Side-chain choices in an antibody Fv modelled against SdhE

The target was bacterial SdhE, a small assembly factor that helps attach FAD to succinate dehydrogenase.

Target sequence: MNRMNMPETAPEDNISIKRKQLLFRSWHRGTREIDLLLGKFADSHVPGFGAEELALYDRFLNNSDPDIYNWLTGQEPVPPAEDTAVVQLLLAFYRQK

Starting Fv: VH: EVQLVESGGGLVQPGGSLRLSCAASGFDIYGIFIHWVRQAPGKGLEWVASIFAIADDIYYADSVKGRFTISADTSKNTAYLQMNSLRAEDTAVYYCARLPDTYPEDSPFGVSYWGQGTLVTVSS VL: DIQMTQSPSSLSASVGDRVTITCRASQSIGSSLAWYQQKPGKAPKLLIYSASNLQSGVPSRFSGSRSGTDFTLTISSLQPEDFATYYCQQDGITPDKVTFGQGTKVEIK

A model of the two together, with the target as the first chain:
Amino acid sequence: MNRMNMPETAPEDNISIKRKQLLFRSWHRGTREIDLLLGKFADSHVPGFGAEELALYDRFLNNSDPDIYNWLTGQEPVPPAEDTAVVQLLLAFYRQK
Amino acid sequence: EVQLVESGGGLVQPGGSLRLSCAASGFDIYGIFIHWVRQAPGKGLEWVASIFAIADDIYYADSVKGRFTISADTSKNTAYLQMNSLRAEDTAVYYCARLPDTYPEDSPFGVSYWGQGTLVTVSS
Amino acid sequence: DIQMTQSPSSLSASVGDRVTITCRASQSIGSSLAWYQQKPGKAPKLLIYSASNLQSGVPSRFSGSRSGTDFTLTISSLQPEDFATYYCQQDGITPDKVTFGQGTKVEIK
Repeated sequence: MNRMNMPETAPEDNISIKRKQLLFRSWHRGTREIDLLLGKFADSHVPGFGAEELALYDRFLNNSDPDIYNWLTGQEPVPPAEDTAVVQLLLAFYRQK
Repeated sequence: EVQLVESGGGLVQPGGSLRLSCAASGFDIYGIFIHWVRQAPGKGLEWVASIFAIADDIYYADSVKGRFTISADTSKNTAYLQMNSLRAEDTAVYYCARLPDTYPEDSPFGVSYWGQGTLVTVSS
Repeated sequence: DIQMTQSPSSLSASVGDRVTITCRASQSIGSSLAWYQQKPGKAPKLLIYSASNLQSGVPSRFSGSRSGTDFTLTISSLQPEDFATYYCQQDGITPDKVTFGQGTKVEIK
């Protein structure tokens, strides 16, 4: 059966699909440390994200793992271009010891 | 220079307790896994416990679960292994180690460092 | 749990021999395997990570390879300083277990 017969997806279905995709991408970076850092945040926050937050998080996940690691562990400051509301939530998630 | 230095080993009676320390220098322990690995005399390597302090992730081997507690004090850049209810089979050299990760080629986690080890002898 | 079965438990070889040590994982671990060398009284030294990547400073006579769940450490021409015990380690597909093989003692004739 070809995709031509699939029912039209509602906007809420697209958001649900995007959440699942970003949860999967967060846990499957390929190193244990990065998987844990992104995966635990995603489990806690992505289910509650709306379309805008999903788009911001999606864009953030395109950064390299070394950059993400250095930002989250405080080894380097987050560049202004990456300093979104979602990234601020992510930094706050790991700021305490 | 990257170093891991274990301390706190010694002779203890069965049922006793010891606390091992793993002081790190040249890198921060907060953002990496630190492992305790032990080696009984004449035997192979046995993983004991792991901590990833930034995410508060802690894991134990079944043989020590409930008796040992791993922790970290990031202000001192030091990991600890609190060993309670010690048994003769816990007799070993205890290493703290940074082990390589699963992937990738230029991962900051592909490096391995081991301390010199500290001997724990559990004997009556 | 993932079991790592290492063989042989010991071997004797002459300088110049090709030496092969095998680890078998009880289930798929991808390339998540490291090889270590340990000399008496010393901490283990990393040789190979991610199944086939040679650690910096390790001589090129050491190599690692994978076929499915079988992993091999090869020393192409054994040297006197290679007298040691070798361990494989499953290097963390899951964060809740680290597993070592039982070790292979290499003795020089």

The site took in helical target residues, including R32, E33, L36, L37, K40, Y69, T73 and Y94, and loop residues such as T31. The starting Fv met it mainly through VH, while CDR-L3 of VL reached target R32. Numbering is sequential along each chain rather than by an antibody scheme. All structures and changes in binding described here were computed, not measured.

1. VH Y30→I + VH F109→K seemed to diminish predicted affinity greatly. In CDR-H1, VH Y30 had hydrogen-bonded to the backbone of target Y94 and Q96, whereas VH F109 in CDR-H3 had no stable contact. Isoleucine lacks the hydroxyl for such bonds, but the new complex could not be modelled reliably, so the cause remained uncertain. The starting Fv stayed as the working design.

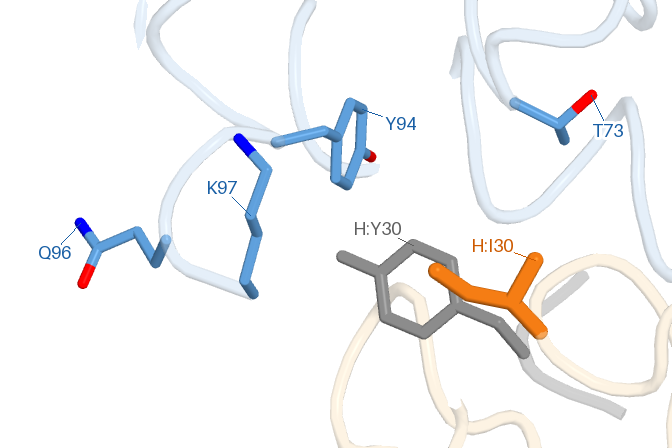
VH Y30→I near target Y94, Q96 and K97, with the old side chain gray, the new one orange and target residues blue. In every panel, a dashed line is a polar contact in that particular model; the text counts only contacts that most of the models share.

2. VH D57→L + VH Y59→R appeared to impair modelled binding and was dropped. In CDR-H2, leucine still lay against target L36 but could not keep the aspartate's salt bridge to target K40, whose hydrogen bond with the VH A55 backbone also vanished. The arginine found no lasting partner where tyrosine had grazed L36. Depriving K40 of polar partners was the likely cost.

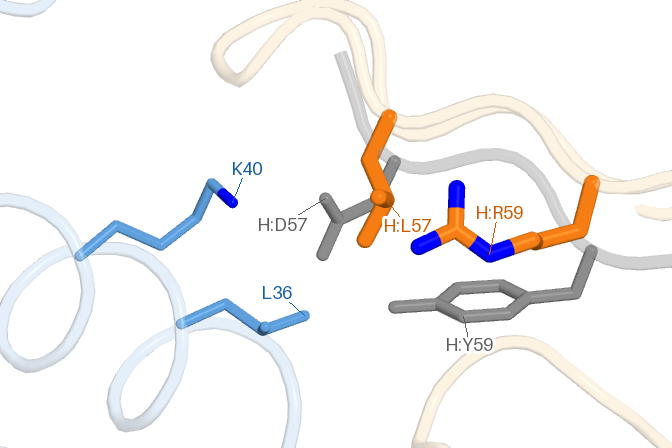
VH D57→L + VH Y59→R beside target L36 and K40.

3. For VH D106→Y, the prediction was essentially unchanged binding. The CDR-H3 aspartate had made no consistent contact, and tyrosine reached target D65 and P66. Extra contact need not bring extra benefit, and the aspartate was retained.

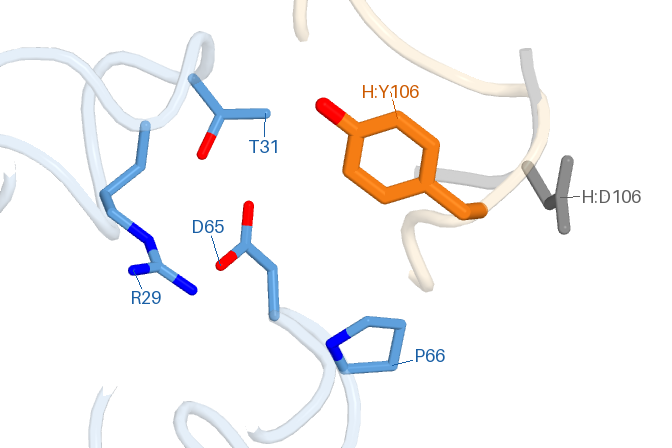
VH D106→Y with target R29, T31, D65 and P66.

4. With VH A55→V + VL T94→V, the Fv was predicted to grip the target far worse, and neither replacement was kept. The backbone of VH A55 in CDR-H2 had bonded to target K40, while VL T94 in CDR-L3 had no regular partner. No dependable structure emerged, so contacts could not explain the loss.

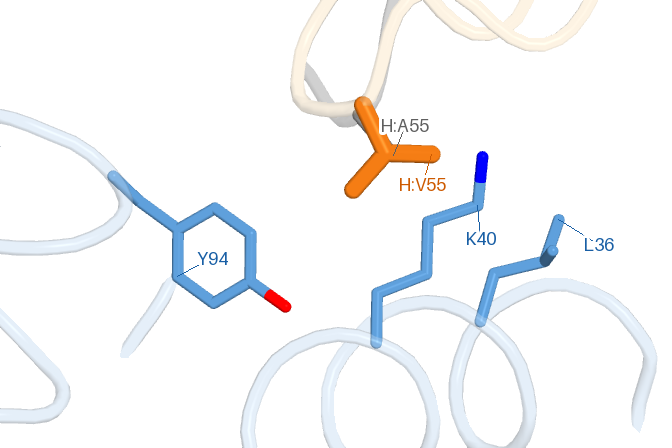
VH A55→V near target L36, K40 and Y94.

5. Incorporating VL G92→I was expected to reduce affinity, so glycine stayed. Neither residue at this CDR-L3 position held a persistent contact with the target. The loop may have needed glycine's flexibility or small size, though the contacts offered no explanation.

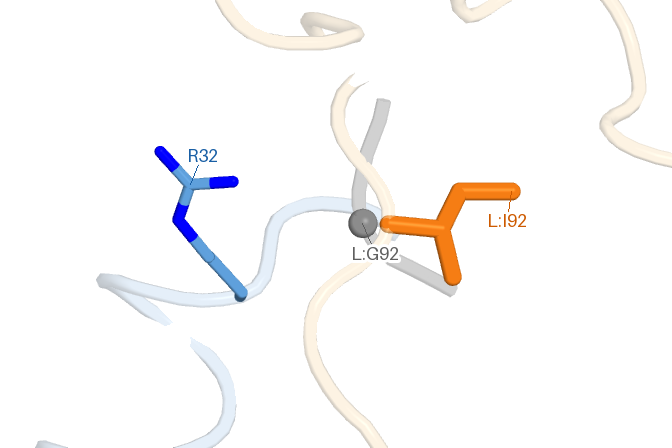
VL G92→I near target R32.

6. Swapped into the working design, VH G31→V + VH A55→M impaired predicted binding and was set aside. In CDR-H1, valine preserved the backbone hydrogen bond to target Y69 and added packing against target T73. Methionine lay against target L37, K40 and Y94 but lost alanine's backbone bond to K40. Elsewhere, VH F33 gained a backbone bond to target E33, and VH Y30 lost its bond to Y94. The lost bonds may have outweighed the gains.

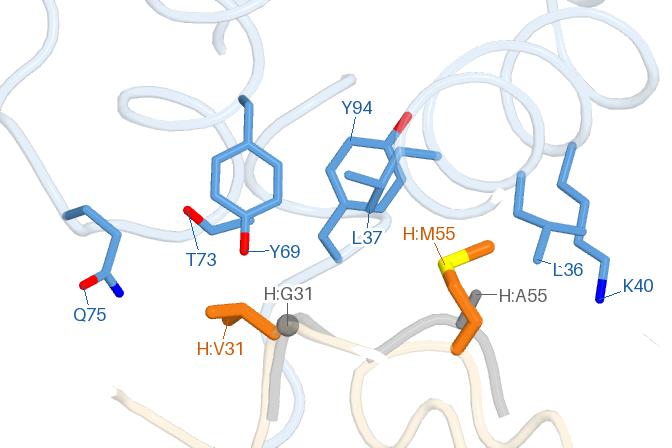
VH G31→V + VH A55→M among target L37, K40, Y69, T73 and Y94.

7. VH F33→Q + VH A55→P seemed to diminish computed affinity sharply and was discarded. The CDR-H1 phenylalanine had covered target R32, E33 and L36, and the alanine backbone had bonded to target K40. Glutamine is more polar, and proline restricts the backbone and removes its amide hydrogen. Either could have mattered, but the Fv could not be placed with confidence.

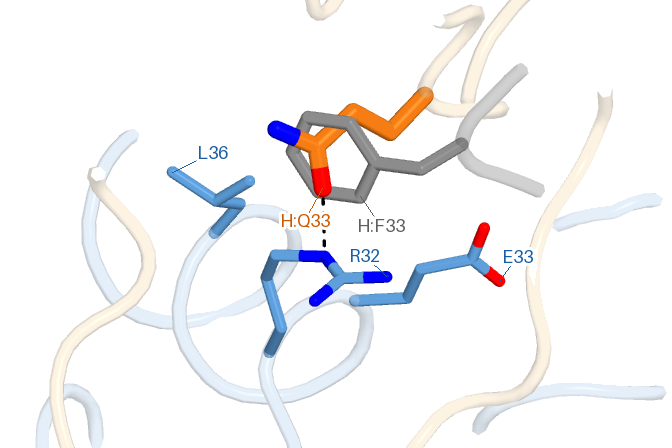
VH F33→Q beside target R32, E33 and L36.

8. VH I32→F + VH D57→E appeared to improve predicted binding and became the working design. Glutamate preserved both the salt bridge to target K40 and the packing against target L36. In CDR-H1, phenylalanine only brushed target Y69 and Q75, as isoleucine had brushed E33 and Y69. The benefit may have been indirect, since VH A55 now packed against K40 and VH Y103 against target T31. Neither replacement was tested alone.

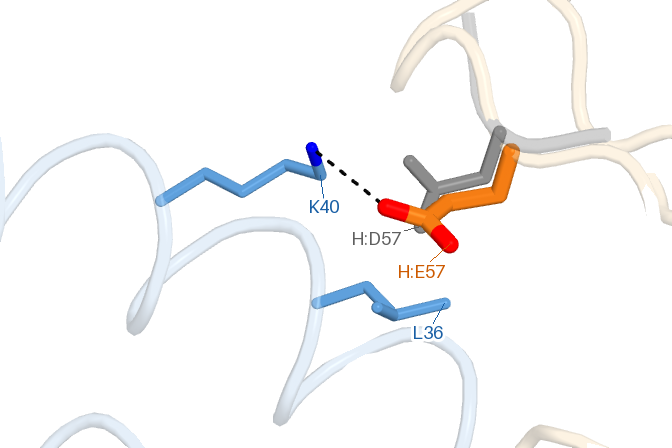
VH D57→E beside target L36 and K40.

9. For VH G31→L + VH F32→W, the prediction was much weaker binding than the working design, which stood. Leucine reached target T73, and tryptophan settled against target Y69 and Q75. However, VH position 31 lost its backbone bond to Y69, and VH D101 lost its packing against target T31. The bulky neighbours perhaps displaced the loops.

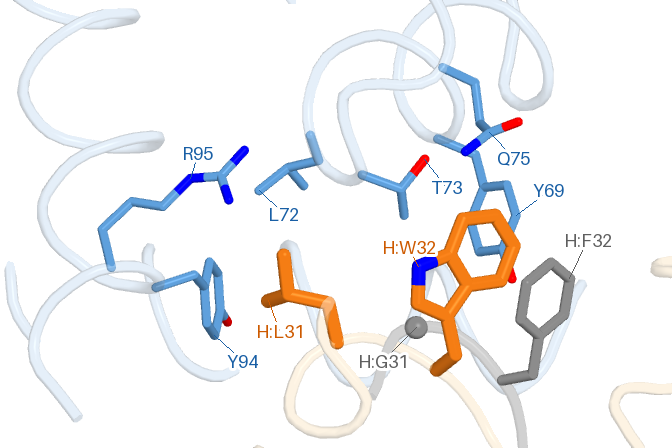
VH G31→L + VH F32→W with target Y69, T73 and Q75.

10. With VH G31→I + VH F33→L, the Fv was predicted to grip the target better, and both were carried forward. Isoleucine kept the backbone bond to target Y69 while adding packing against Y69, T73 and Q75. Leucine covered target R32, E33 and L36, as phenylalanine had, and gained a backbone bond to E33. VH Y59 closed onto L36, although VH A55 stopped packing against target K40. The pair plausibly helped by adding nonpolar contact without sacrificing hydrogen bonds.

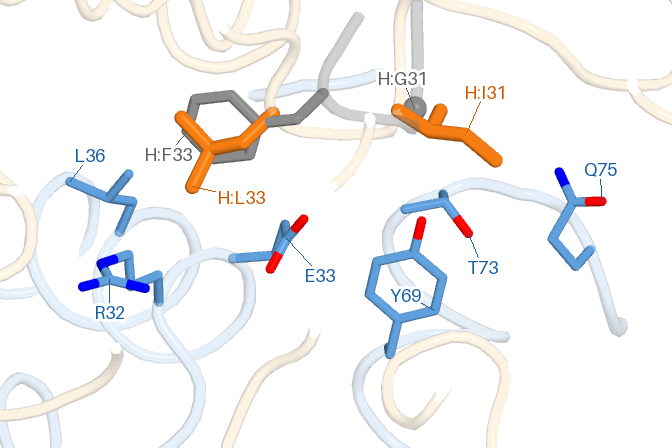
VH G31→I + VH F33→L among target R32, E33, L36, Y69, T73 and Q75.

11. Incorporating VH D101→K was expected to reduce affinity severely, and it was rejected. The CDR-H3 aspartate sat near the like charge of target E33, so lysine might have looked attractive. Yet aspartate also packed against target T31 and R32 and bonded to the R32 backbone. Lysine merely grazed T31 and E33, and VH L33 lost its bond to E33. Fit apparently mattered more than complementary charge.

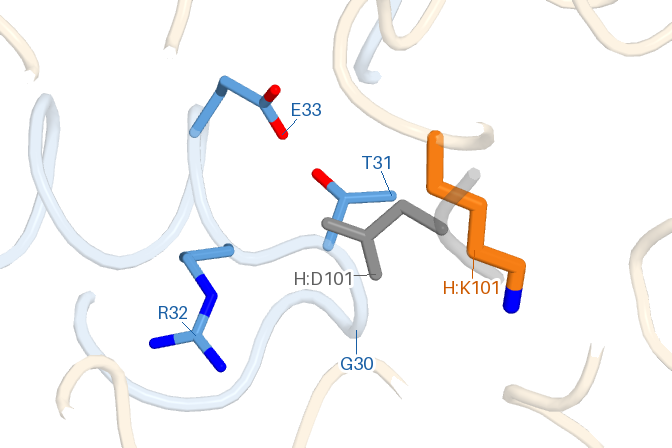
VH D101→K beside target T31, R32 and E33.

12. Swapped into the working design, VH L33→I + VH F52→L greatly impaired modelled binding and was not kept. Isoleucine retained the contacts with target R32 and E33 but lost target L36. In CDR-H2, leucine still met E33 and L36 but fell short of target L37, which phenylalanine had reached. Poorer coverage of this hydrophobic patch probably contributed.

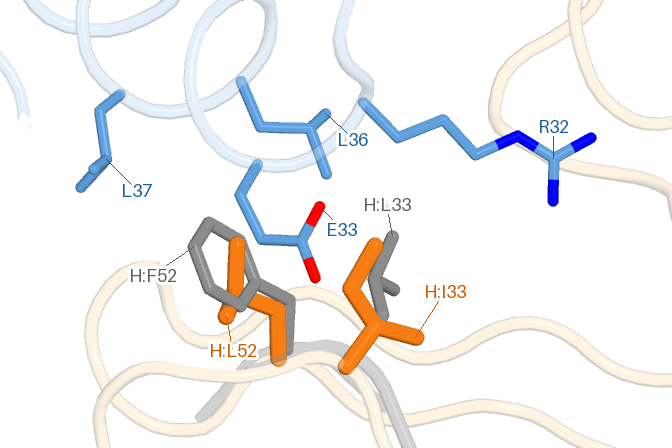
VH L33→I + VH F52→L with target R32, E33, L36 and L37.

13. VH F109→M seemed to diminish predicted affinity, so phenylalanine remained. Although it had lacked a stable contact at the start, the ring by now rested against target T31, E33 and Y69. Methionine maintained none of this, and VH D101 lost its bond to the target R32 backbone. A flexible chain apparently could not stand in for the broad, rigid ring.

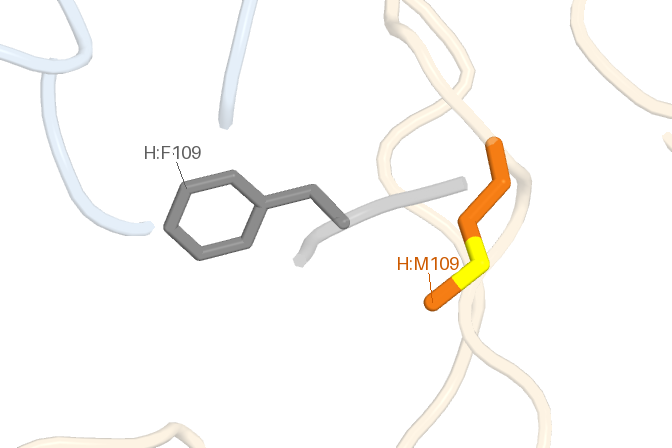
VH F109→M, with the old binder laid onto the new pose and no target residue close enough to draw.

14. VH D101→L + VL G92→N appeared to impair computed binding and was dropped. Leucine removed the like-charge pairing and packed against target T31 and E33, but gave up the packing and hydrogen bond with target R32. Asparagine only skimmed R32, where glycine had skimmed target G30 too. The missing hydrogen bond or the loss of glycine could have been responsible.

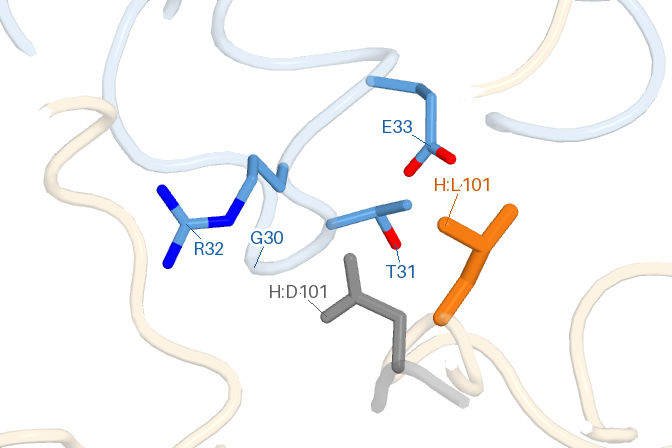
VH D101→L near target T31, R32 and E33.

15. For VH D101→S + VH T102→G, the prediction was improved binding, and this became the working design. Serine hydrogen-bonded to target E33, turning a likely repulsion into an attraction. That may have repaid several losses: aspartate's contacts with target T31 and R32, threonine's backbone bond to T31, and a backbone bond from VL K97 to R32. Glycine only lightly touched target G30 and T31, and its contribution could not be separated from serine's.

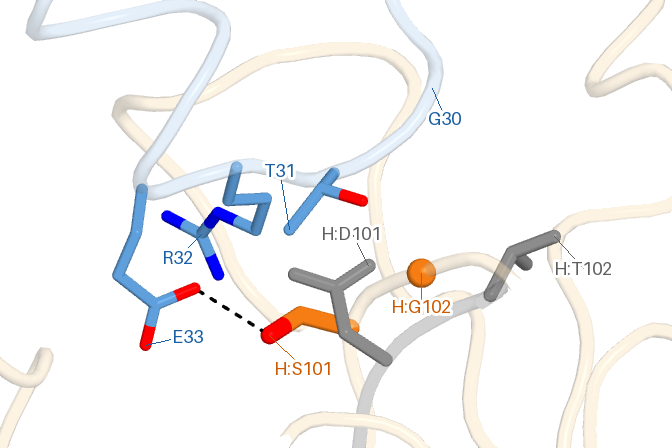
VH D101→S + VH T102→G beside target G30, T31, R32 and E33.

16. With VH A55→K, the Fv was predicted to grip the target worse, and alanine stayed. Lysine lay against target K40, F93 and Y94, and VH S101 gained a backbone bond with target R32. However, the backbone bond to K40 disappeared, as did VH E57's packing against target L36. As with methionine, a long side chain may have unsettled CDR-H2.

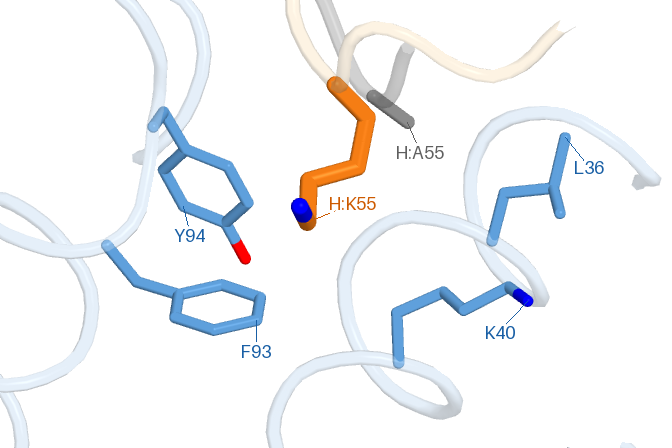
VH A55→K among target L36, K40, F93 and Y94.

17. Incorporating VH L33→I + VH S101→L was expected to reduce affinity greatly, and neither was adopted. Both new side chains packed against target E33, and isoleucine still met target R32, but both positions lost their hydrogen bonds to E33. VH Y103 gained target I34, while VH I31, I54 and F109 lost packing against target Y69, T73 and T31, respectively. Covering a carboxylate while removing its polar partners was probably costly.

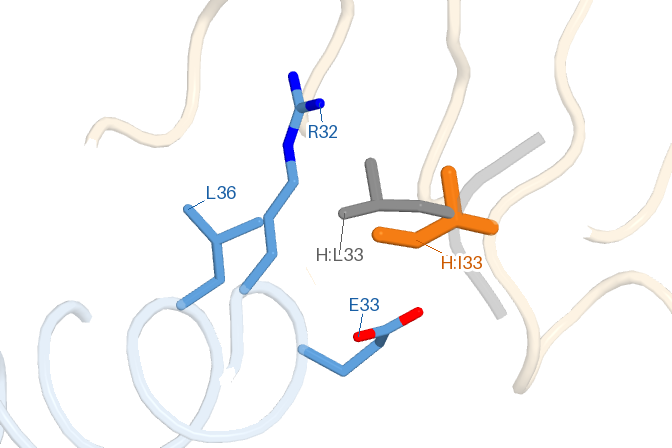
VH L33→I beside target R32, E33 and L36.

18. Swapped into the working design, VL P95→N boosted predicted binding and was kept. The CDR-L3 proline had rested against target L36, whereas asparagine had no lasting contact. Instead, VL I93 gained packing against target T31, VH F109 reached target I34, and VH S101 switched its hydrogen bond from target E33 to the target R32 backbone. Releasing proline's constraint may have let neighbouring loops settle more closely.

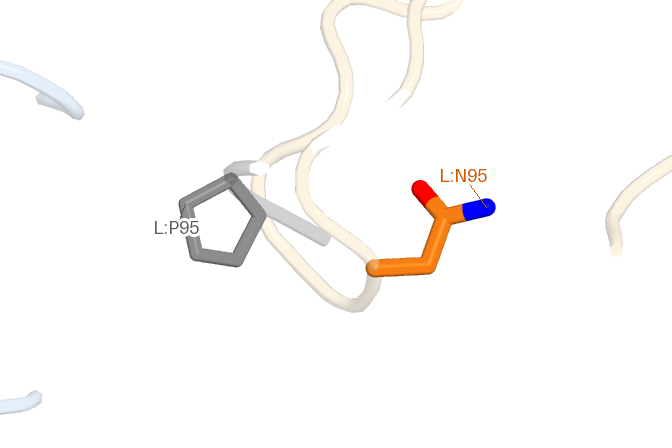
VL P95→N, with the old binder overlaid on the new pose and no target residue near enough to show.

Design 18 was the best overall, predicted to bind far better than the starting Fv, with a confidently modelled interface. It carried VH G31→I + I32→F + F33→L + D57→E + D101→S + T102→G, together with VL P95→N.

Final Fv: VH: EVQLVESGGGLVQPGGSLRLSCAASGFDIYIFLIHWVRQAPGKGLEWVASIFAIADEIYYADSVKGRFTISADTSKNTAYLQMNSLRAEDTAVYYCARLPSGYPEDSPFGVSYWGQGTLVTVSS VL: DIQMTQSPSSLSASVGDRVTITCRASQSIGSSLAWYQQKPGKAPKLLIYSASNLQSGVPSRFSGSRSGTDFTLTISSLQPEDFATYYCQQDGITNDKVTFGQGTKVEIK

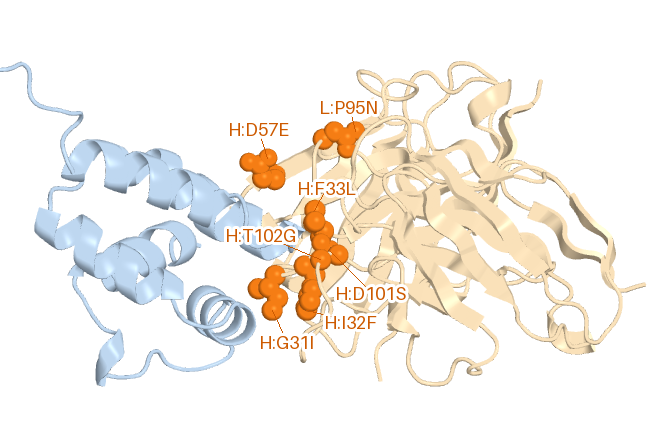
The whole final complex, with the target pale blue, the binder pale orange and side chains that differ from the start as orange spheres.

The predictions favored nonpolar packing that left hydrogen bonds intact. In CDR-H1, this meant VH I31 against target Y69, T73 and Q75 and VH L33 against target R32 and E33, each anchored by a backbone bond, with VH Y30 bonding to the target K97 backbone. In CDR-H2, aromatic VH F52 and aliphatic VH I54 covered the patch around target L37, while small VH A55 and acidic VH E57 held target K40.

In CDR-H3, they favored small, polar VH S101 paired with G102, and an aromatic ring at VH 109. In CDR-L3, they preferred glycine at VL 92 and asparagine over proline at VL 95, with target R32 held by the VL D91 backbone, VL I93 packing and a VL D96 salt bridge.

They disfavored lysine at VH 55 or 101, methionine at VH 109 and isoleucine at VL 92, each tested alone. Evidence against other replacements of VH A55, isoleucine at VH 33 and leucine at VH 31, 52, 57 or 101 came only from pairs. In general, they argued against adding bulk at the expense of hydrogen bonds to target R32, E33, K40 or Y69.